# Nanobody design against a Maricaulis STAS/SEC14 domain protein

The target was a STAS/SEC14 domain-containing protein from Maricaulis, and the sequence used may be just one domain of it.

Target sequence: MPVILEAGSPASLLLVRFSGTLAPDGAAEDLARISEESAGYSALLADWREAEIALSTIEFMSLTDDWFRMPAARLKAAHIFHAERHKDQAMLFQTKGFLVGGQFRVFSEYGEARSWLDAWTGPRA

Starting nanobody (VHH, 124 residues): QVQLQESGGGLVQAGESLRLSCAASGGTSGIKAMGWFRQAPGKEREFVASIKWSDGITYAMDFVKGRFTISRDNSKNTLYLQMNSLKPEDTAVYYCAALVLRNPGNLASAEIYWGQGTQVTVSS

Structure prediction before any mutation:
């Protein structure tokens, strides 16, 4: 699956953009790569809106569990899901992250996600 | 809008027990999960335990398993934390948190509400 990783503005922000299909046979490796790349960053913005999530509910829950065990999940993070296509996945992800104490928020709009991250990473958090 | 009020904190000796309560009021119909966090002086806030509101499934950190039990009373919209065998390392301000879906039809409408915290002090 194409996952585009780049430094944001500020450079301490990792931008992650998912494009194409997230399938069971590659999803965990994609997330592991993101976690490895995150080591030099203090915040993460992950945009899922263009992804086609081709995972069953059980498969997506398992992937979410794996993510929250990774070091990257301790970063302050905004995750952007498509409001209609990803409604169930976003709810599962948000609920699991809350239940395990993750430092993140879920959004459906880039502007809201970015505003929240900028406020969080401002002079005082 | 959900409001959370913690109670039950205090000063206790090591080995003793406390029960914390968190009463939720306001727009509570959208609560999806609730949990306990704690913050010791000079440390970051850390997760303690949580409960999924729909089915009561719980999660807890290893450092509290066997000693702390999270529970709820749906009829009172109240979250509890029973803390047994307390140690000085458990000294912290304990915060209640709730994950609430505020507006149907907008996925980003889920919010986390925090209580004001209740102090737990465990002396040796």
């Amino acid at each position: 699956m194409p996952v585009i990783l780049e430094a944001g503005s500020p450079a301490s922000l990792l931008l992650v953009r998912f494009s194409g299909t997230l399938a069971p046979d590659g999803a965990a490796e994609d997330l592991a790569r993101i976690s490895e790349e995150s080591a030099g960053y203090s915040a993460l913005l992950a945009d899922w809106r263009e992804a086609e999530i081709a995972l069953s509910t059980i498969e997506f829950m398992s992937l979410t569990d794996d993510w929250f065990r990774m070091p990257a999940a301790r970063l302050k993070a905004a995750h952007i899901f498509h409001a209609e296509r990803h409604k169930d996945q976003a709810m599962l992800f948000q609920t699991k992250g809350f239940l395990v104490g993750g430092q993140f928020r879920v959004f459906s709009e880039y502007g809201e996600a970015r505003s929240w991250l900028d406020a969080w990473t401002g002079p005082r958090a | 809008q959900v409001q959370l009020q913690e109670s039950g904190g205090g000063l206790v000796q090591a080995g003793e027990s406390l029960r914390l309560s968190c009463a939720a009021s306001g727009g509570t119909s959208g609560i999806k999960a609730m949990g306990w966090f704690r913050q010791a002086p000079g440390k970051e806030r850390e997760f303690v335990a949580s409960i999924k509101w729909s089915d009561g499934i719980t999660y807890a950190m290893d450092f509290v398993k066997g000693r702390f039990t999270i529970s709820r009373d749906n009829s009172k919209n109240t979250l509890y934390l029973q803390m047994n065998s307390l140690k000085p390392e458990d000294t912290a301000v304990y915060y209640c948190a709730a994950l609430v879906l505020r507006n149907p039809g907008n996925l980003a409408s889920a919010e986390i509400y925090w209580g004001q915290g209740t102090q737990v002090t465990v002396s040796s």

The site centred on a helical stretch of the target, running from polar Lys87 to a hydrophobic patch of Phe98, Leu99 and Val100. The nanobody's CDR3 lay along this stretch, while CDR1, CDR2 and framework Phe47 gathered around the patch. Residues are numbered sequentially along each chain, not by an antibody scheme.

Every structure here was computed, and every binding outcome was inferred from those structures without any measurement. Each round made replacements in the current lead, initially the starting nanobody, and was judged against it.

## 1. Gly105Tyr

Gly105, in the binder's CDR3, only grazed target Lys87. With tyrosine there, predicted binding was weaker, and the starting design remained the lead. The variant had no reliable pose from which to read contacts. Glycine allows backbone angles that other residues resist, so the loop may have needed its flexibility or lacked room for a ring.

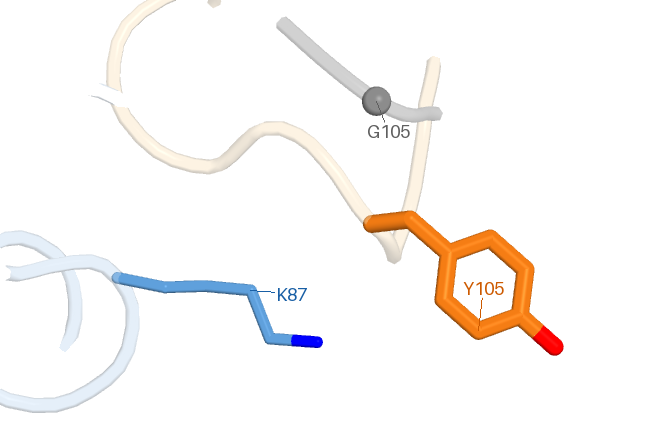
Gly105Tyr near target Lys87, with the old side chain in gray, the new one in orange and target residues in blue. The close-ups each come from a single predicted structure, whose polar contacts are dashed; only those that persist from model to model count as bonds in the text.

## 2. Ser50Ile/Tyr59Ser

Both CDR2 residues rested against target Leu99, and Ser50 also hydrogen-bonded to its backbone. The double variant was predicted to bind more weakly and was dropped. Its placement on the target was uncertain. Isoleucine cannot make the serine's hydrogen bond, and serine offers little of the tyrosine's surface, so either loss could have been responsible.

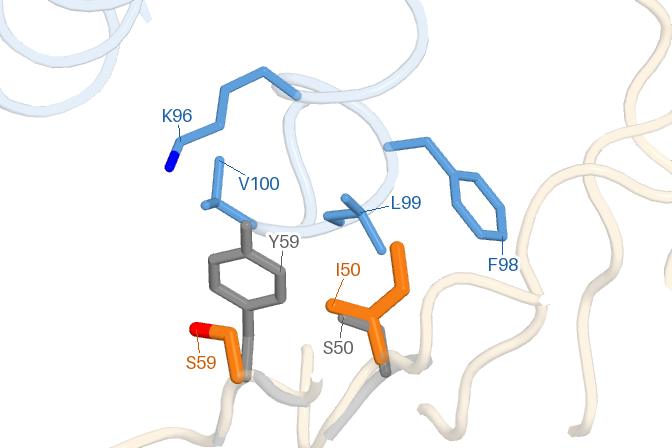
Ser50Ile/Tyr59Ser laid onto the earlier design's pose, with target Lys96, Phe98, Leu99 and Val100.

## 3. Lys52Leu

Lys52 was another CDR2 residue in contact with target Leu99. By the model, the leucine variant was less likely to bind, so the lead stood. No dependable complex emerged. Pairing two leucines looks reasonable, but the result suggested that hydrophobicity alone was not what this position needed.

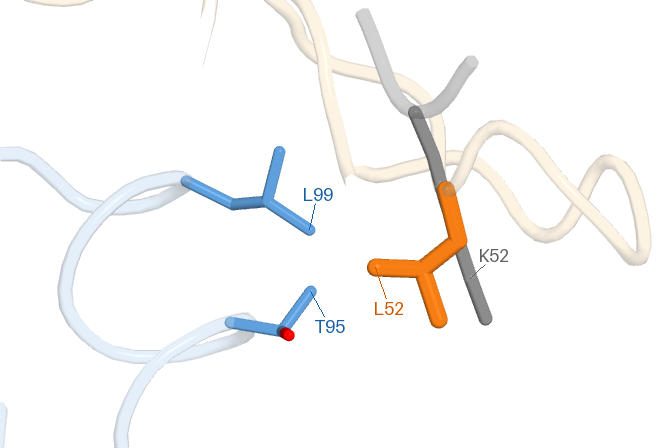
Lys52Leu beside target Thr95 and Leu99.

## 4. Tyr59Ile/Ala108Gln

Binder Tyr59 lay against target Leu99, while Ala108 in CDR3 just brushed target Ser108. Predicted binding weakened, and neither replacement was kept. The model could not place the variant with confidence. Losing the flat ring at 59 or adding a longer polar side chain at 108 might each have hurt, and this round could not separate them.

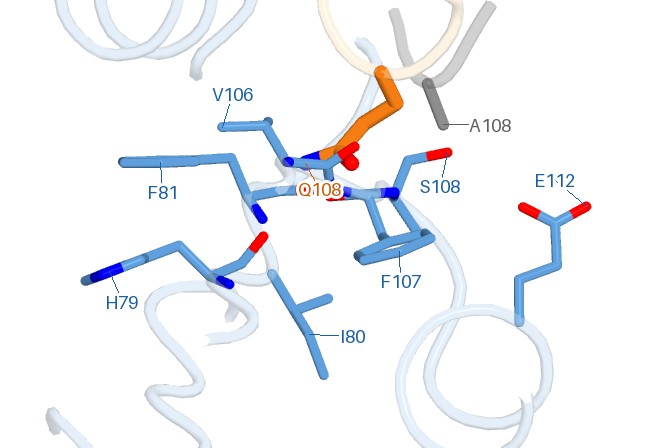
Ala108Gln laid onto the earlier design's pose, near target Phe81, Val106, Phe107 and Ser108.

## 5. Tyr59Val

This round changed only binder Tyr59, the ring next to target Leu99. The variant was predicted to bind more weakly and was set aside. It too lacked a trustworthy pose. Valine is hydrophobic but short and branched, and probably could not cover the leucine as tyrosine had.

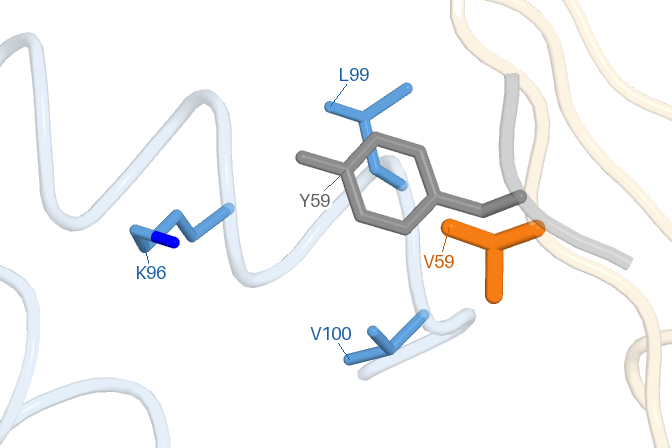
Tyr59Val with target Lys96, Leu99 and Val100.

## 6. Tyr59Trp

The same tyrosine, bordering target Leu99, was exchanged for a larger aromatic residue. Binding became less likely by the model, and Tyr59 stayed. The bound arrangement was again unresolved. Since both valine and tryptophan fell short, the position seemed to depend on tyrosine's particular size and shape, or perhaps its hydroxyl.

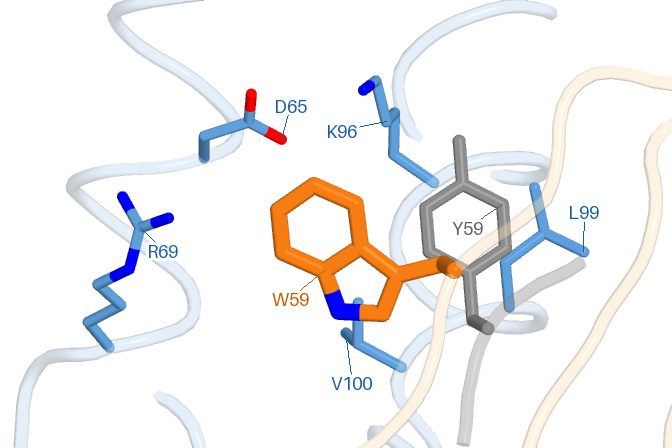
Tyr59Trp among target Asp65, Arg69, Lys96, Leu99 and Val100.

## 7. Ser50Arg

Binder Ser50, hydrogen-bonded to the backbone of target Leu99, was now replaced on its own. Arginine gave weaker predicted binding and was not adopted. There was no convincing pose to inspect. Arginine can donate hydrogen bonds, but it was probably too long for a spot so near the target's backbone, and it brought a charge to a hydrophobic patch.

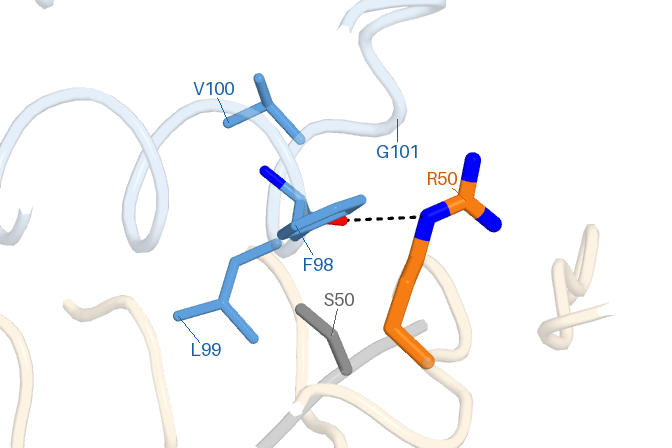
Ser50Arg with target Phe98, Leu99, Val100 and Gly101.

## 8. Ser50Asn

Asparagine was a milder substitute for the serine that touched and hydrogen-bonded to target Leu99. This variant was predicted to bind more weakly, leaving the lead unchanged. The model found no settled position for it. Polarity apparently was not enough, and the bond may have required serine's small size and short reach.

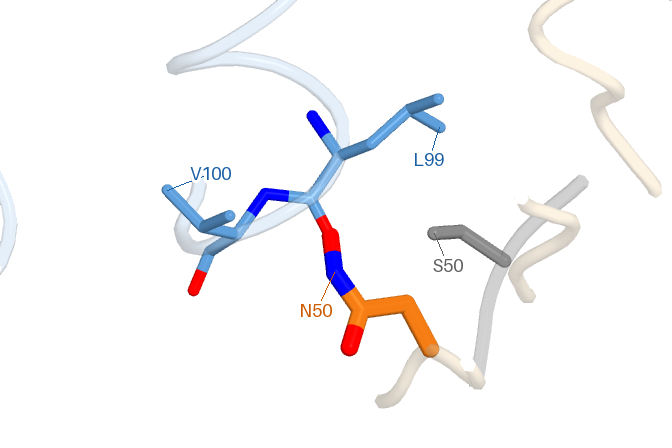
Ser50Asn next to target Leu99 and Val100.

## 9. Met34Tyr/Lys52Tyr

Met34 in CDR1 had marginal contact with target Phe98, and binder Lys52 leaned on target Leu99. The pair made binding less likely by the model and was discarded. No new contacts could be trusted. The methionine's position usually points into a nanobody's core, where tyrosine could disturb the fold, but the bulky ring at 52 was an equally possible cause.

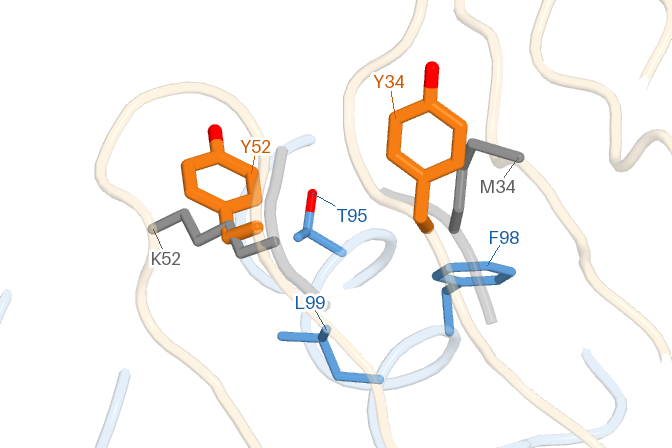
Met34Tyr/Lys52Tyr near target Thr95, Phe98 and Leu99.

## 10. Ser50Tyr/Ile51Trp

In CDR2, Ser50 held the backbone hydrogen bond to target Leu99, which Ile51 scarcely reached. Predicted binding was weaker with the two aromatics, and the starting design was retained. The modelled complex was unreliable. Crowding at 50 would agree with the earlier rounds, although tryptophan might also have disrupted the packing beneath CDR2.

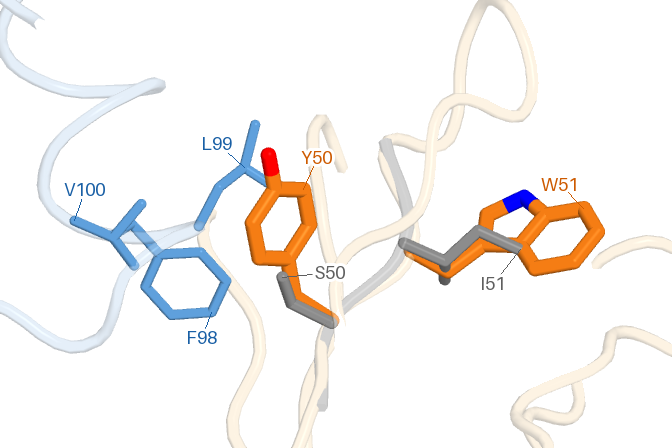
Ser50Tyr/Ile51Trp laid onto the earlier design's pose, with target Phe98, Leu99 and Val100.

## 11. Lys52Asp

Binder Lys52, in contact with target Leu99, was given a shorter side chain of opposite charge. The variant was predicted to bind more tightly and became the current lead. Asp52 still touched target Leu99, while binder Leu107 lost its contact with target Ala90. These contacts did not explain the gain. Given the leucine and tyrosine results, a compact polar or acidic residue may simply have suited this edge of the patch.

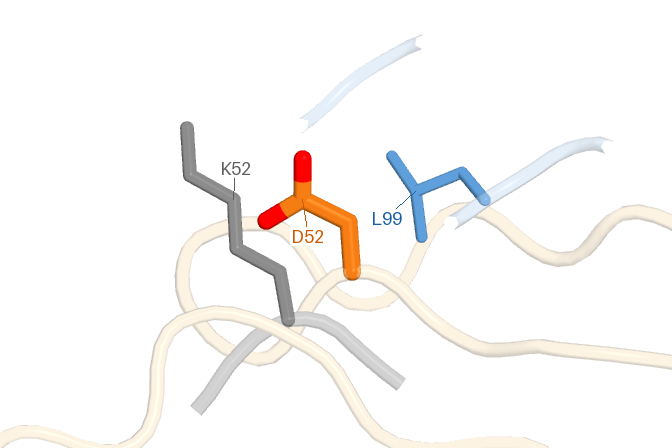
Lys52Asp beside target Leu99.

## 12. Gly30Ser/Leu107Phe

Gly30 in CDR1 made no lasting contact with the target, and Leu107 in CDR3 now sat against target Lys87 and Met91. Predicted binding was much stronger, and both replacements joined Asp52 in the current lead.

Ser30 stayed clear of the target. Binder Phe107 kept the leucine's partners and also reached target Phe81, His82, Ala83, Ala90, Val106, Phe107 and Ser108, while its backbone hydrogen-bonded to target Gln94. The ring appeared to fill a largely hydrophobic recess between helix and strands. That made it the likelier source of the gain, though this round alone did not isolate it.

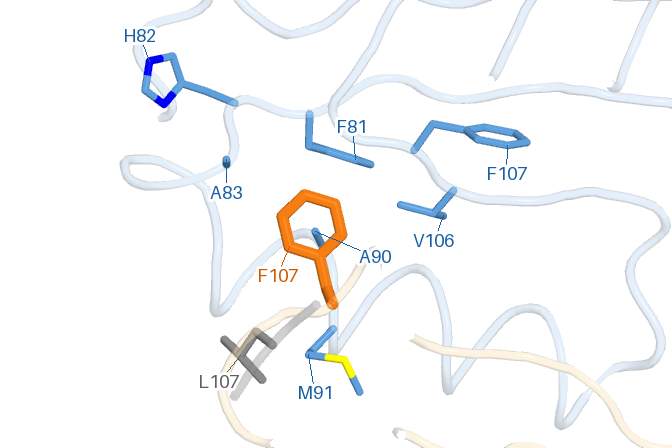
Leu107Phe, with the old binder laid onto the new pose, among target Phe81, His82, Ala83, Ala90, Met91, Val106 and Phe107.

## 13. Ala33Asn/Ser50Leu

Ala33 in CDR1 nestled against target Phe98 and Leu99, and binder Ser50 hydrogen-bonded to that leucine's backbone. By the model, the variant was far less likely to bind, and it was rejected. It had no well-defined pose. Both replacements enlarged small residues at close quarters with the target, and leucine also removed the hydroxyl, so the blame could not be divided.

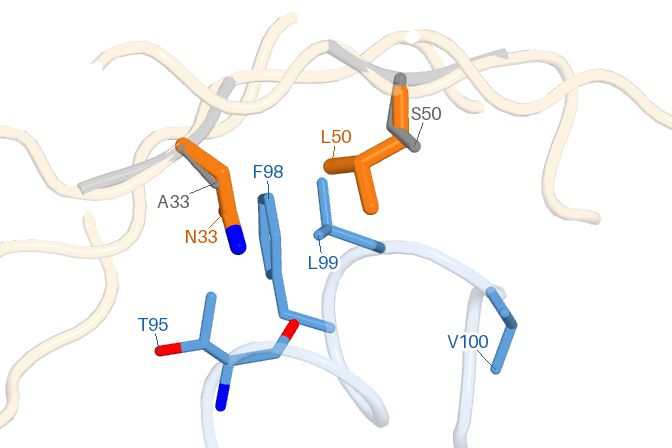
Ala33Asn/Ser50Leu laid onto the earlier design's pose, with target Thr95, Phe98, Leu99 and Val100.

## 14. Arg102Pro/Ile112Val

Within CDR3, Arg102 had no persistent target partner, and Ile112 lay against target Phe98. Together the replacements gave stronger predicted binding and were carried into the current lead. Pro102 made no regular contact either, and Val112 still met target Phe98, so the contacts offered no explanation. Proline may have stiffened the loop, or valine may have fitted more comfortably, but neither was tested alone.

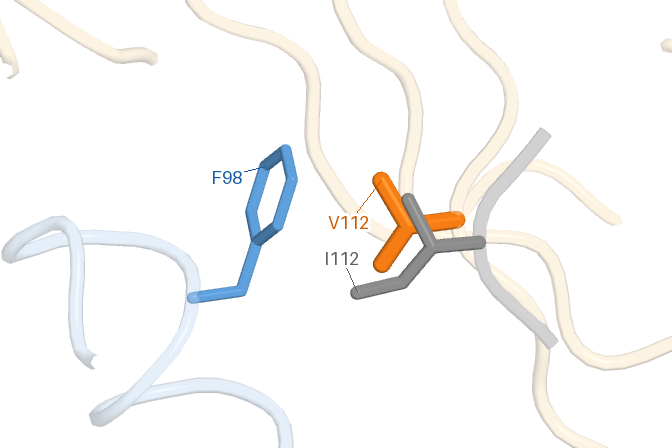
Ile112Val against target Phe98.

## 15. Phe107Leu

This round returned binder position 107 to its original residue. The phenylalanine had touched target Phe81, His82, Ala83, Lys87, Ala90 and Val106 through Ser108, with a backbone hydrogen bond to Gln94. The reverted design was predicted to bind much more weakly, so Phe107 was kept.

Leucine held on to target Ala90 alone. Because Ser30 was still present, this isolated the phenylalanine's contribution and supported it as the main cause of the gain in round 12. Leucine presumably lacked the reach and broad face needed to fill the recess.

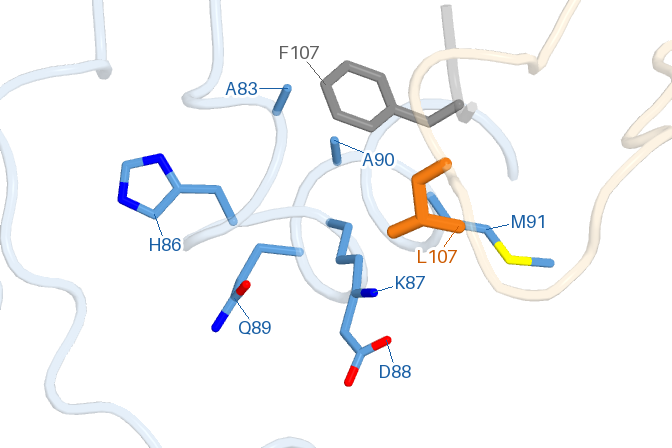
Phe107Leu near target Ala83, Lys87, Ala90 and Met91.

## 16. Ala108Pro

Binder Ala108 skimmed the target from Arg105 to Ser108. Proline made predicted binding weaker, and the lead kept its alanine.

Pro108 did settle against target Ala90, Val106, Phe107 and Ser108, with a backbone hydrogen bond to Gln94. Binder Ser109 gained a hydrogen bond to the backbone of target Val106, and the backbone of binder Ala110 gained one to target Gln94. However, binder Phe107 lost target Phe81 and His82, and binder Leu99 lost target Gln94. The loop seemed to have shifted, and its new contacts apparently did not repay the poorer seating of the ring.

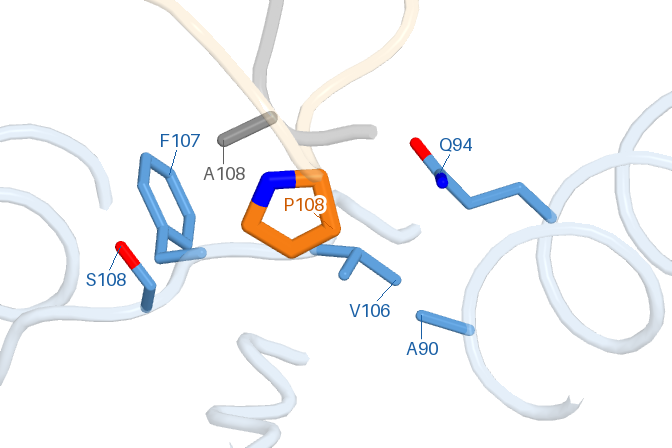
Ala108Pro with target Ala90, Gln94, Val106, Phe107 and Ser108.

## 17. Ala33Leu/Gly105Lys

Binder Ala33 touched target Phe98 and Leu99, while binder Gly105 made only glancing contact with target Lys87. Predicted binding was far weaker, and the current lead was unchanged. The model gave no credible placement. Leucine may have crowded the patch, and lysine may have strained the loop or been repelled by target Lys87. Both positions had fared poorly with larger residues before, so neither could be singled out.

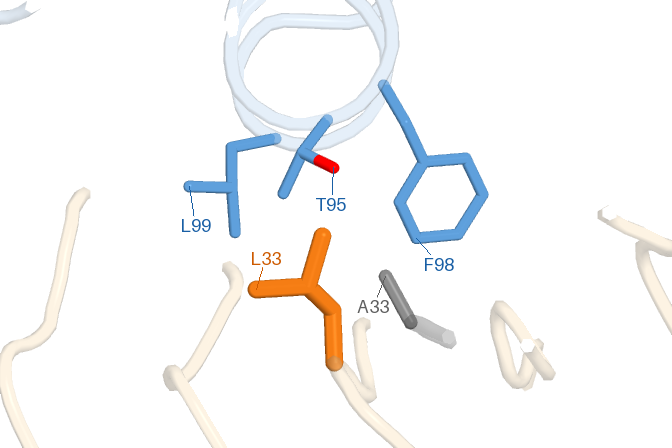
Ala33Leu facing target Thr95, Phe98 and Leu99.

## The resulting design

The best design came from round 14 and carried Gly30Ser/Lys52Asp/Arg102Pro/Leu107Phe/Ile112Val. It was predicted to bind much more tightly than the starting nanobody, and its interface was modelled with confidence.

Final sequence: QVQLQESGGGLVQAGESLRLSCAASGGTSSIKAMGWFRQAPGKEREFVASIDWSDGITYAMDFVKGRFTISRDNSKNTLYLQMNSLKPEDTAVYYCAALVLPNPGNFASAEVYWGQGTQVTVSS

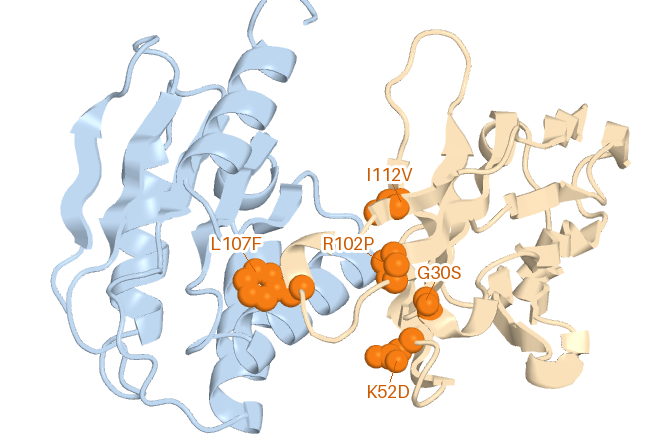
The whole final complex, with the target in pale blue, the binder in pale orange and the side chains that differ from the start as orange spheres.

## What the target wants from a binder

The predictions favored a close fit around the target's Phe98–Val100 patch. Binder Ala33, Ser50, Asp52 and Tyr59 surrounded target Leu99, while binder Ala97, Leu99 and Val112 covered target Phe98. Framework Phe37 and Phe47 met target Gly101, with Phe47 also touching Leu99 and Val100. The preferred side chains were a small hydroxyl at 50 for the backbone hydrogen bond, aspartate at 52 and tyrosine at 59. Alanine at 33 also looked preferable, though it was only ever replaced alongside another residue.

The clearest preference was for phenylalanine at binder position 107, reaching between target Ala90, Phe81 and Val106. Binder Leu101 on target Met91 and a salt bridge from binder Glu111 to target Arg105 also featured in the modelled interface, but neither was tested.

The predictions argued against enlarging binder positions 33, 50 or 105, putting bulky hydrophobic residues at 52, or replacing Tyr59. They also disfavored a CDR3 change that added contacts while drawing the binder's Phe107 away from target Phe81 and His82.